Minibinder design against a Streptomyces DUF6973 domain-containing protein

Target sequence: MWHEAVACAKYFYVCLDVAADSVWAAKQAKKTYSNSNKQNAYRHRIWQAIMTWHFGSKIAKAFGDAHEKKHKKSKKKSQREDSRVDFINNKVGRSIGSKITAWTMWGAKDAACKRCKKALKNGKLAMRR

Starting binder, 63 residues: QLDLDASDDELQFAVDTVKNFIIAVANGEAFDDDEFEVDLSGVTEEELDEIIREELRAVLEDE

Structure prediction before any mutation:
Amino acid sequence: MWHEAVACAKYFYVCLDVAADSVWAAKQAKKTYSNSNKQNAYRHRIWQAIMTWHFGSKIAKAFGDAHEKKHKKSKKKSQREDSRVDFINNKVGRSIGSKITAWTMWGAKDAACKRCKKALKNGKLAMRR
Amino acid sequence: QLDLDASDDELQFAVDTVKNFIIAVANGEAFDDDEFEVDLSGVTEEELDEIIREELRAVLEDE
């Protein structure tokens, strides 16, 4: 019963790769920004960029939308605004990721980080108010 | 593939990502075509959180 609830073997391996990308994005964002709003924006962008390069936009969007929908129904306005900002940053991240042509995971991660950092400097990343 | 020195908040981001995806698939919300089906009958969100966390811990400890 519990094994079936965790998903089929196919979905399990995809979820493990997604988990690894997610830990990487969180860790990398912490290394790059101390400001919580910039860190959150950057994390979501590089996360969605690497997942798009890794799995394609359809899968990256499914994970991103599922992650952010939890807070859409929050009774707190601040949490609803956070969700909306995260949706915007995820979409920009997917756009960046779709243009990465690297051959290796390391190269793709490097490109995701550089391009998302440039986008933040240019004010293209949405941030919490 | 998981980073061995992930902090609790980094791990929780990964757990939330996987958990919310599984819930969305089970609710028919993950894809327009609904190509994936997952049955979560009788499983609470808290139970799913722990299942995913234990599976990720097991992967980390296989080193």

The site on the target was mostly helical. It included a largely nonpolar surface around C15, A19, W47 and F63, with H67 nearby and the lysines K27, K30, K58 and K70 at its margins. The starting binder laid its first helix across this surface, while its loops and second helix reached neighboring residues such as target W2, Y11 and L16.

All structures here were modeled, so every effect on binding is a prediction and none is a measurement. Each round made replacements in the binder and compared the result with the parent sequence, the best-ranked design up to that point.

Round 1. D9Y+F31D+I51V ranked far worse than the starting binder. The variant could not be placed reliably on the target, so only the old contacts offered clues. Binder D9 had formed a salt bridge with target K30, F31 had rested on target K58 and A62, and I51 had met target W2. The replacements removed a complementary charge and reduced nonpolar surface, and any of them could have contributed.

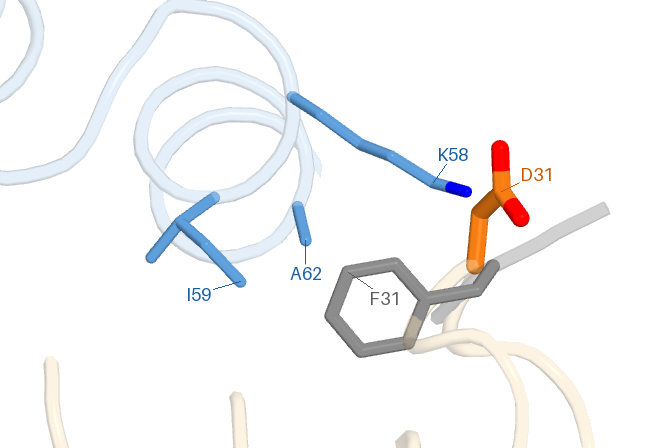
Binder F31D near target K58, I59 and A62, with the old side chain in gray, the new one in orange and target residues in blue. Throughout, dashed lines are the polar contacts of just the one model drawn; the text follows the consensus of the predictions, so the two can differ.

Round 2. F21I left the ranking about where it was, and the parent sequence was retained. In the first helix, phenylalanine had contacted target C15 and F63, whereas isoleucine contacted A62 and F63. This patch apparently accepted a branched aliphatic side chain about as readily as the aromatic ring.

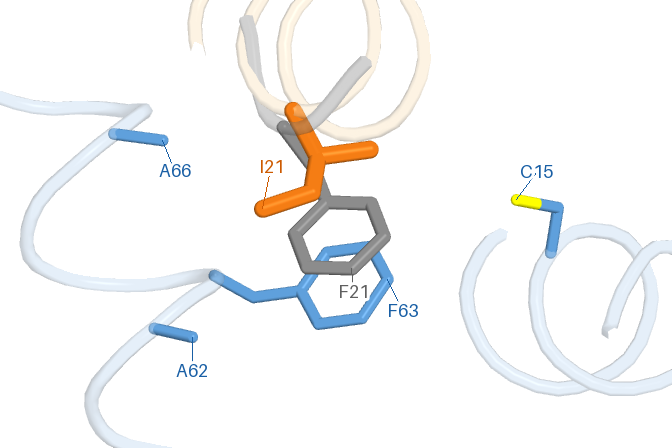
Binder F21I beside target C15, A62, F63 and A66.

Round 3. T17I outperformed the parent sequence in silico and was carried forward. Threonine, in the middle of the first helix, had lain against target W47 and F63. Isoleucine kept W47 and met H67 in place of F63. A longer side chain without a hydroxyl probably suited these aromatic surroundings better, and as the only replacement it could be credited with the gain.

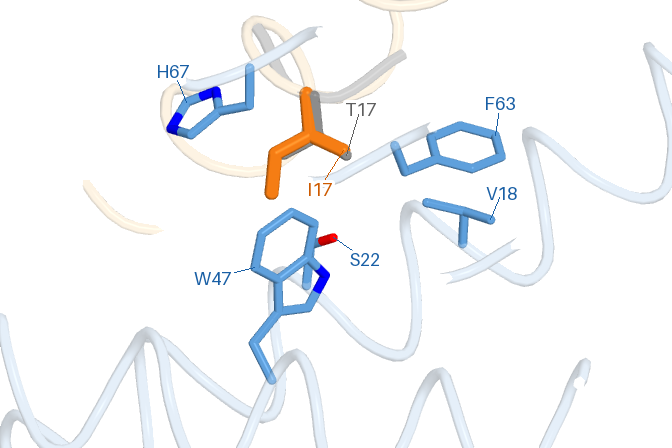
Binder T17I among target W47, F63 and H67.

Round 4. D5Y+K19H was expected to hurt binding and was dropped. Binder Y5 preserved the loop's backbone hydrogen bond to target K27. H19 removed a positive charge close to target K70 but made no lasting contact itself. Binder N20 and F21 gained contacts with target K70 and C15, respectively, while L2 left target A19 and the salt bridges from D3 to target K27 and E45 to target K70 disappeared. Those losses may have outweighed the relief of repulsion.

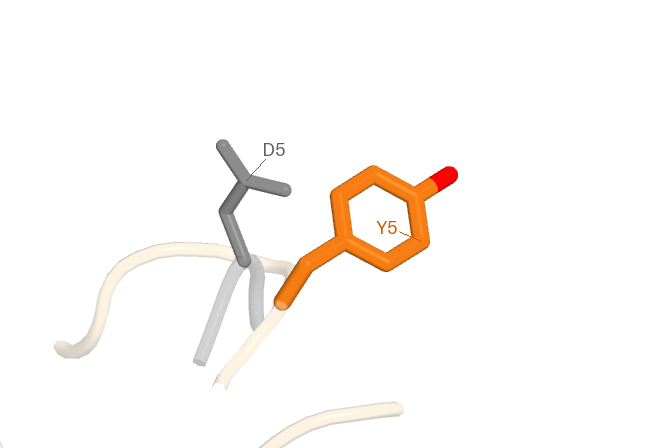
Binder D5Y, with no target residue near enough to be drawn.

Round 5. N20D+I22M+D32T+E35L ranked better and became the parent sequence. Binder N20 had rested against target A66. D20 kept that contact, hydrogen-bonded to target H67 and formed a salt bridge with K70, a sensible setting for a carboxylate. M22 and T32, at previously unengaged positions, grazed target C8 and A62, respectively. In the loop, L35 traded a salt bridge with target K10 for contact with Y11. Binder D33 also paired with target K58 and F36 reached V14, while F31 left K58 and A62. No single replacement could be credited.

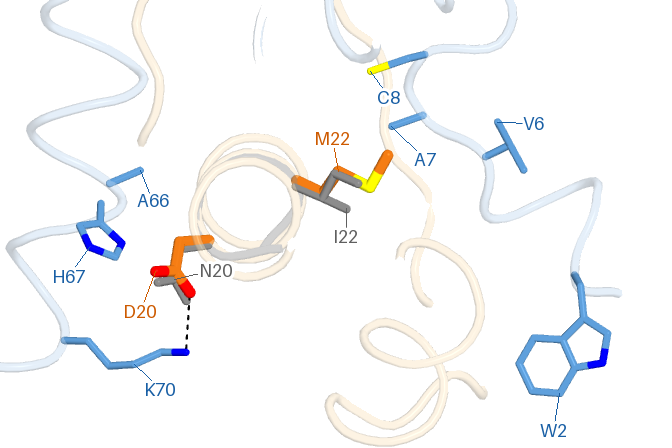
Binder N20D+I22M, with target A66, H67, K70, W2 and C8.

Round 6. D3E+E10G+F21W+E45D underperformed by a wide margin in silico, and the binder shifted on the target. Binder E10 had formed salt bridges with target K27 and K30, whereas G10 only brushed V23 and A26. Glycine also tends to destabilize helices. E3 lost its contact with target K27, the shorter D45 no longer paired with K70, and binder S7 lost its hydrogen bond to K30. W21 added target C15 to A62 and F63, but the broad loss of lysine contacts plausibly mattered more.

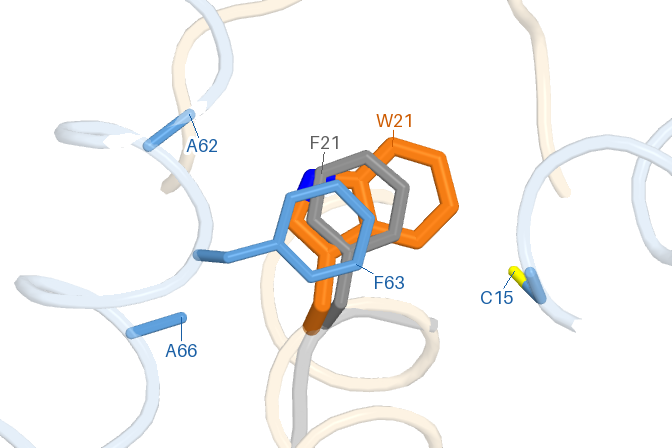
Binder F21W next to target C15, A62, F63 and A66.

Round 7. With D5E+E10F+D20E, the design ranked far worse, and no dependable bound arrangement emerged. Phenylalanine at binder position 10 could not reproduce the salt bridges to target K27 and K30. E20 kept its charge, but the extra length may have disturbed the fit to target H67 and K70. Position 5 had bonded to K27 through its backbone, making it a less obvious suspect.

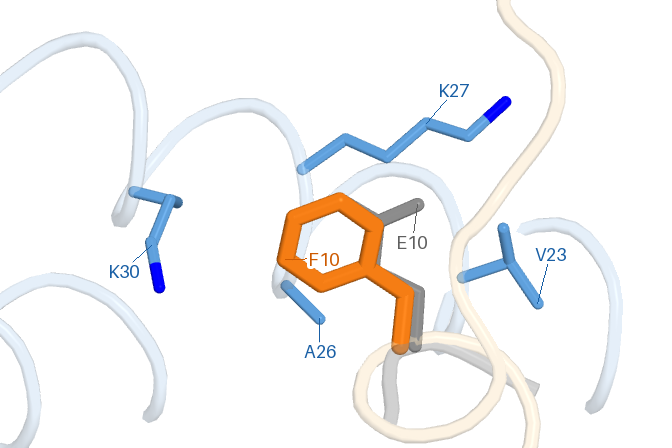
Binder E10F near target V23, A26, K27 and K30.

Round 8. A14W+L35F was expected to hurt binding greatly. The model found no trustworthy placement for it. Binder A14 had sat against target A19, and such close contact between small side chains probably left little room for tryptophan. Binder L35 had contacted target Y11, and the effect of phenylalanine there could not be separated out.

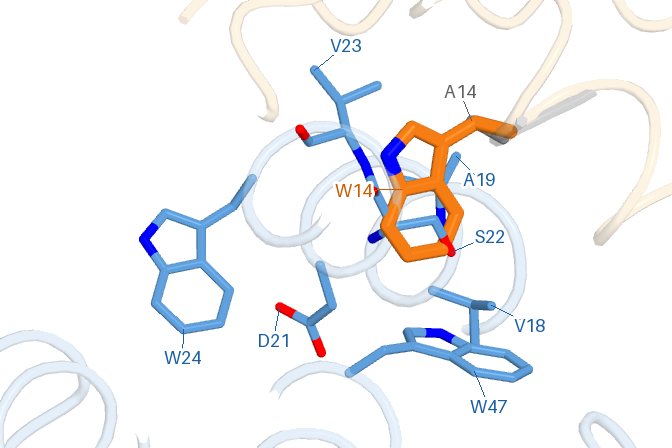
Binder A14W laid onto the earlier design's pose, near target V18, A19, S22, V23 and W47.

Round 9. F13W+V18I was expected to help binding, and both replacements were kept. Binder F13 had contacted target S22, A26, R43 and W47. Tryptophan retained these, extended to H44 and H67, and hydrogen-bonded to the backbone of S22, something a phenyl ring cannot do. Binder I18 kept valine's contact with target C15 and added A19. Both first-helix residues seemed to fill available space, although their shares of the gain were unknown.

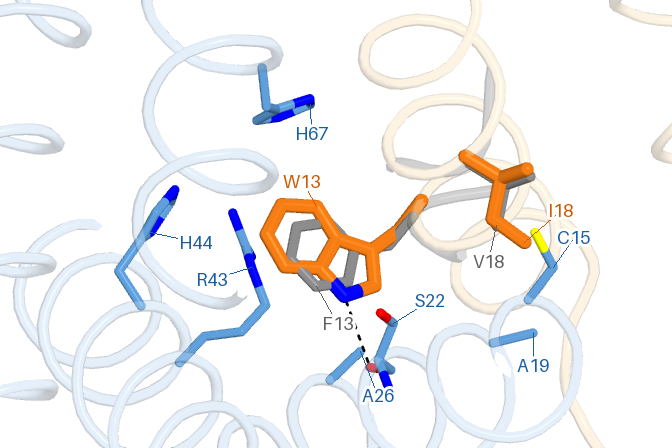
Binder F13W+V18I, with target C15, A19, S22, R43, H44 and H67.

Round 10. D5N+R57K made no appreciable difference to the ranking and was not adopted. Binder N5 kept the backbone hydrogen bond to target K27 but gave up the salt bridge that D5 made in the parent sequence, suggesting that this charge was dispensable. Position 57, in the second helix, did not engage the target with either side chain.

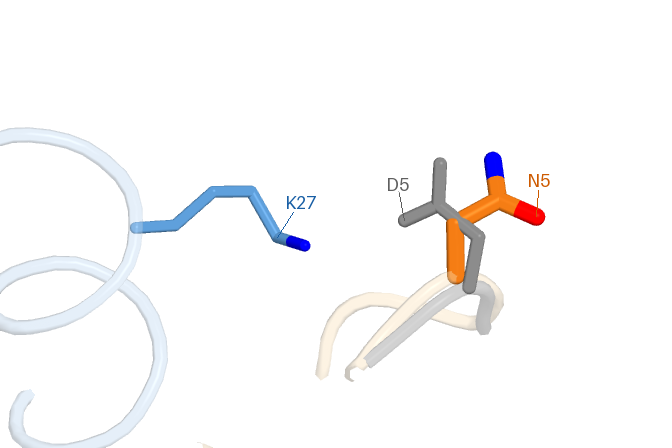
Binder D5N beside target K27.

Round 11. I17V+E37L ranked worse than the parent sequence. The shorter V17 still contacted target W47 but lost H67. Binder E37 had skimmed target A7, C8 and Y11, while L37 made no persistent contact. Binder D20 also lost close contact with target A66 and K70, and M22 with W2, although F31 regained K58. The result agreed with a preference for isoleucine's reach at position 17, without isolating it.

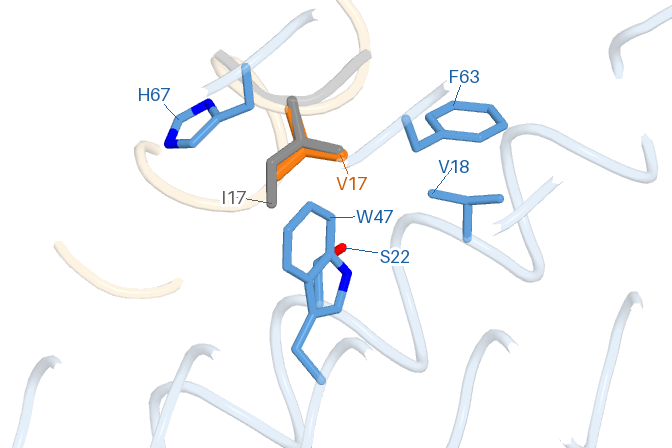
Binder I17V among target W47, F63 and H67.

Round 12. D16N+M22W+F36I fell far below the parent sequence in the ranking. Position 16 brushed target H67 both before and after. Binder M22 had contacted target W2 and V6, but the rigid W22 met C8 instead. In the loop, I36 kept target Y11 and lost V14, and D33 lost close contact with K58. A salt bridge from binder D3 to target K27 and a contact from A24 to target A66 appeared, apparently too little to offset the altered nonpolar fit.

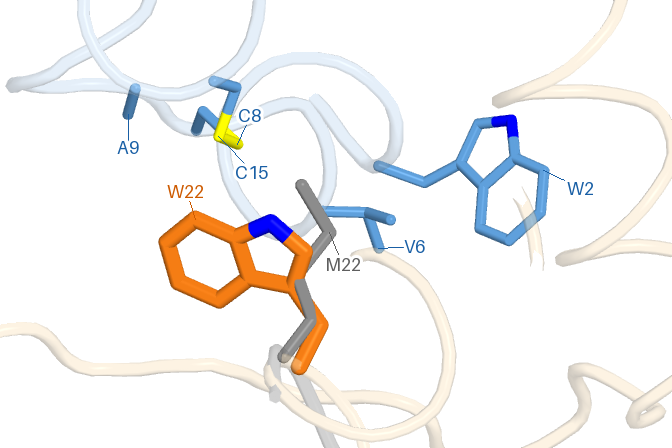
Binder M22W near target W2, V6, C8 and C15.

Round 13. A14L+F21M+L40N+E55G heavily underperformed in silico, yielding no credible complex. Binder position 14, facing target A19, had again been enlarged, so crowding was a plausible cause. However, the variant also altered F21 against target A62 and F63, made L40 polar near target V6, and put glycine into the second helix where E55 had met target W2.

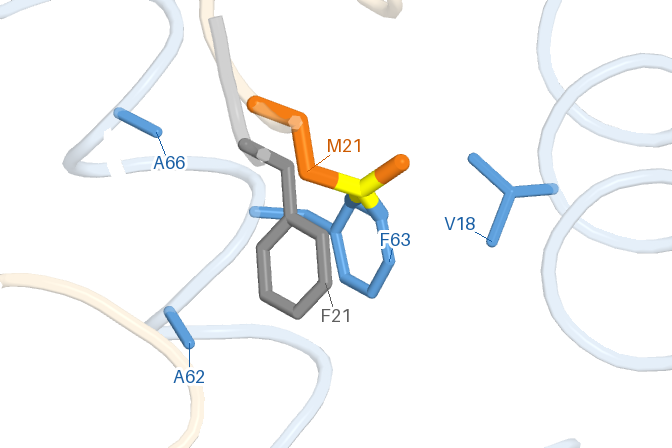
Binder F21M beside target V18, A62, F63 and A66.

Round 14. D5N+D34G+E63Q outperformed the parent sequence in silico and took its place. As in round 10, binder N5 held the backbone hydrogen bond to target K27 without the salt bridge. Positions 34 and 63 had no stable target contact before or after. Binder E55 gained target M1, and D20 lost some contact with K70. These changes did not explain the improvement well. Lower negative charge or extra loop flexibility might have contributed.

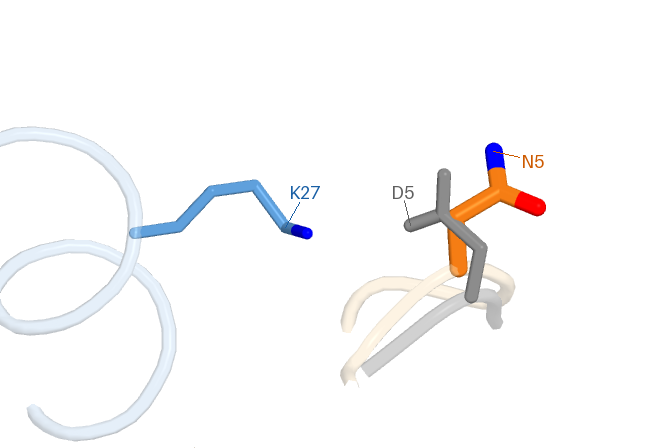
Binder D5N next to target K27.

Round 15. D3K+L35E+I52V ranked far worse. Binder D3 had contacted target K27, but K3 did not, possibly because the like charges repelled. E35 still touched target Y11 but lacked the backbone hydrogen bond made by L35. In the second helix, the smaller V52 lost target W2. Binder M22 also lost W2, and L2 left target A19 and V23, while I18 gained target V18. Several edges of the interface thus appeared to loosen together.

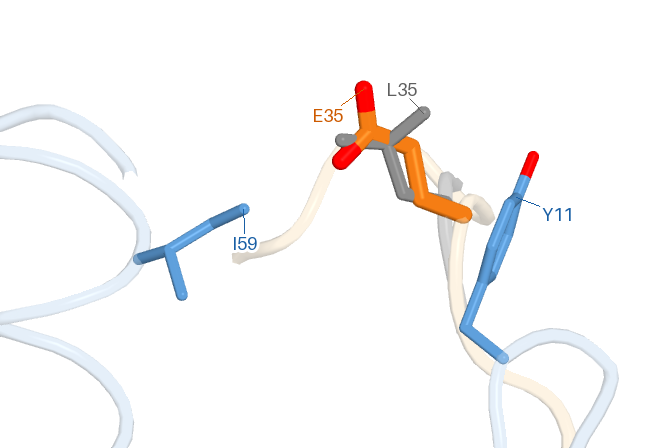
Binder L35E near target Y11 and I59.

Round 16. For I18F+D39L, the prediction was a large loss of binding, with no reliable position on the target. Binder I18 had fitted against target C15 and A19. That space had accommodated valine and isoleucine but may have been too tight for a phenyl ring. D39 had only grazed target A5 and V6, though a leucine there could have changed the loop.

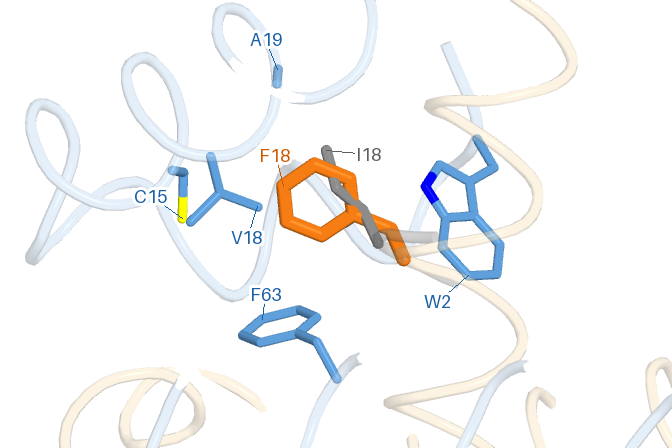
Binder I18F among target C15, V18, A19 and F63.

Round 17. E55D ranked level with the parent sequence, which stayed in place. Binder E55 had leaned against target M1 and W2, and the shorter aspartate touched them only lightly. Close contact from this second-helix side chain therefore seemed to matter little.

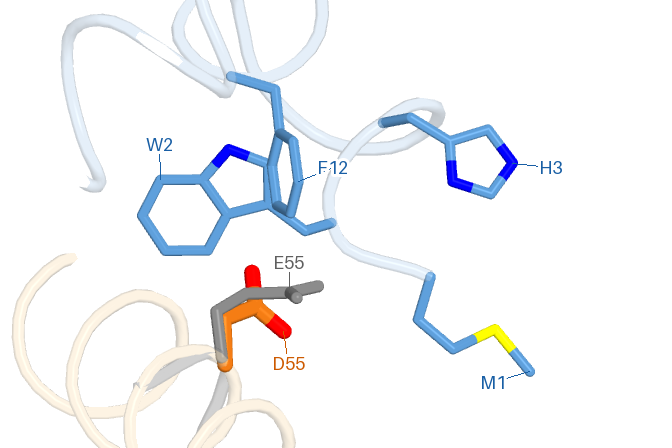
Binder E55D near target M1, W2, H3 and F12.

Round 18. L2F+L56Y underperformed in silico. Binder L2 had lain on target A19 and V23, whereas F2 sat against L16, D17 and A20. Y56 kept target A19 and added V23. Binder L4 and A6 made new contacts, but D3 lost target K27 and E55 lost M1. The larger rings seemed to rearrange the binder's N-terminal loop without improving its fit.

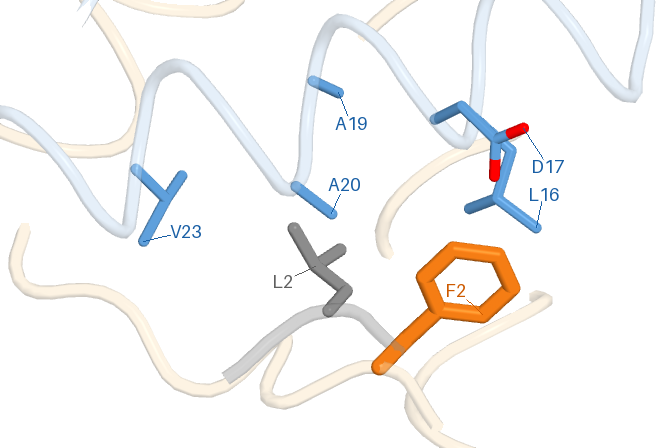
Binder L2F near target L16, D17, A19, A20 and V23.

The best design overall came from round 14. It carried D5N+F13W+T17I+V18I+N20D+I22M+D32T+D34G+E35L+E63Q, ranked far better than the start and had a confidently predicted interface.

Final binder: QLDLNASDDELQWAVDIIKDFMIAVANGEAFTDGLFEVDLSGVTEEELDEIIREELRAVLEDQ

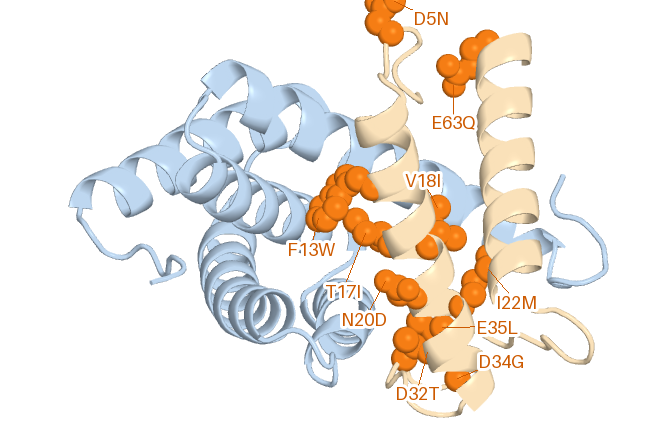
The whole final complex, with the target in pale blue, the binder in pale orange and side chains that differ from the start as orange spheres.

The predictions favored a binder whose first helix carried the interface with side chains sized to their surroundings. The clearest preference was isoleucine at position 17, against target W47 and H67. Evidence from combined replacements supported tryptophan at 13 near target S22 and W47, a small residue at 14 facing A19, and isoleucine at 18 against C15 and A19. Phenylalanine and isoleucine served about equally at 21, against target F63.

Around this core, the models favored acidic binder residues facing target lysines, notably E10 for K27 and K30 and D20 for K70 and H67, supported by D9, D33 and E45. They also favored keeping binder M22 and I52 against target W2, and L35 and F36 at Y11. The changes to avoid, all inferred from combined replacements, were extra bulk at 14, an aromatic ring at 18 or 22, loss of the acid at 10, a positive charge at 3, and shorter side chains at 17 or 52.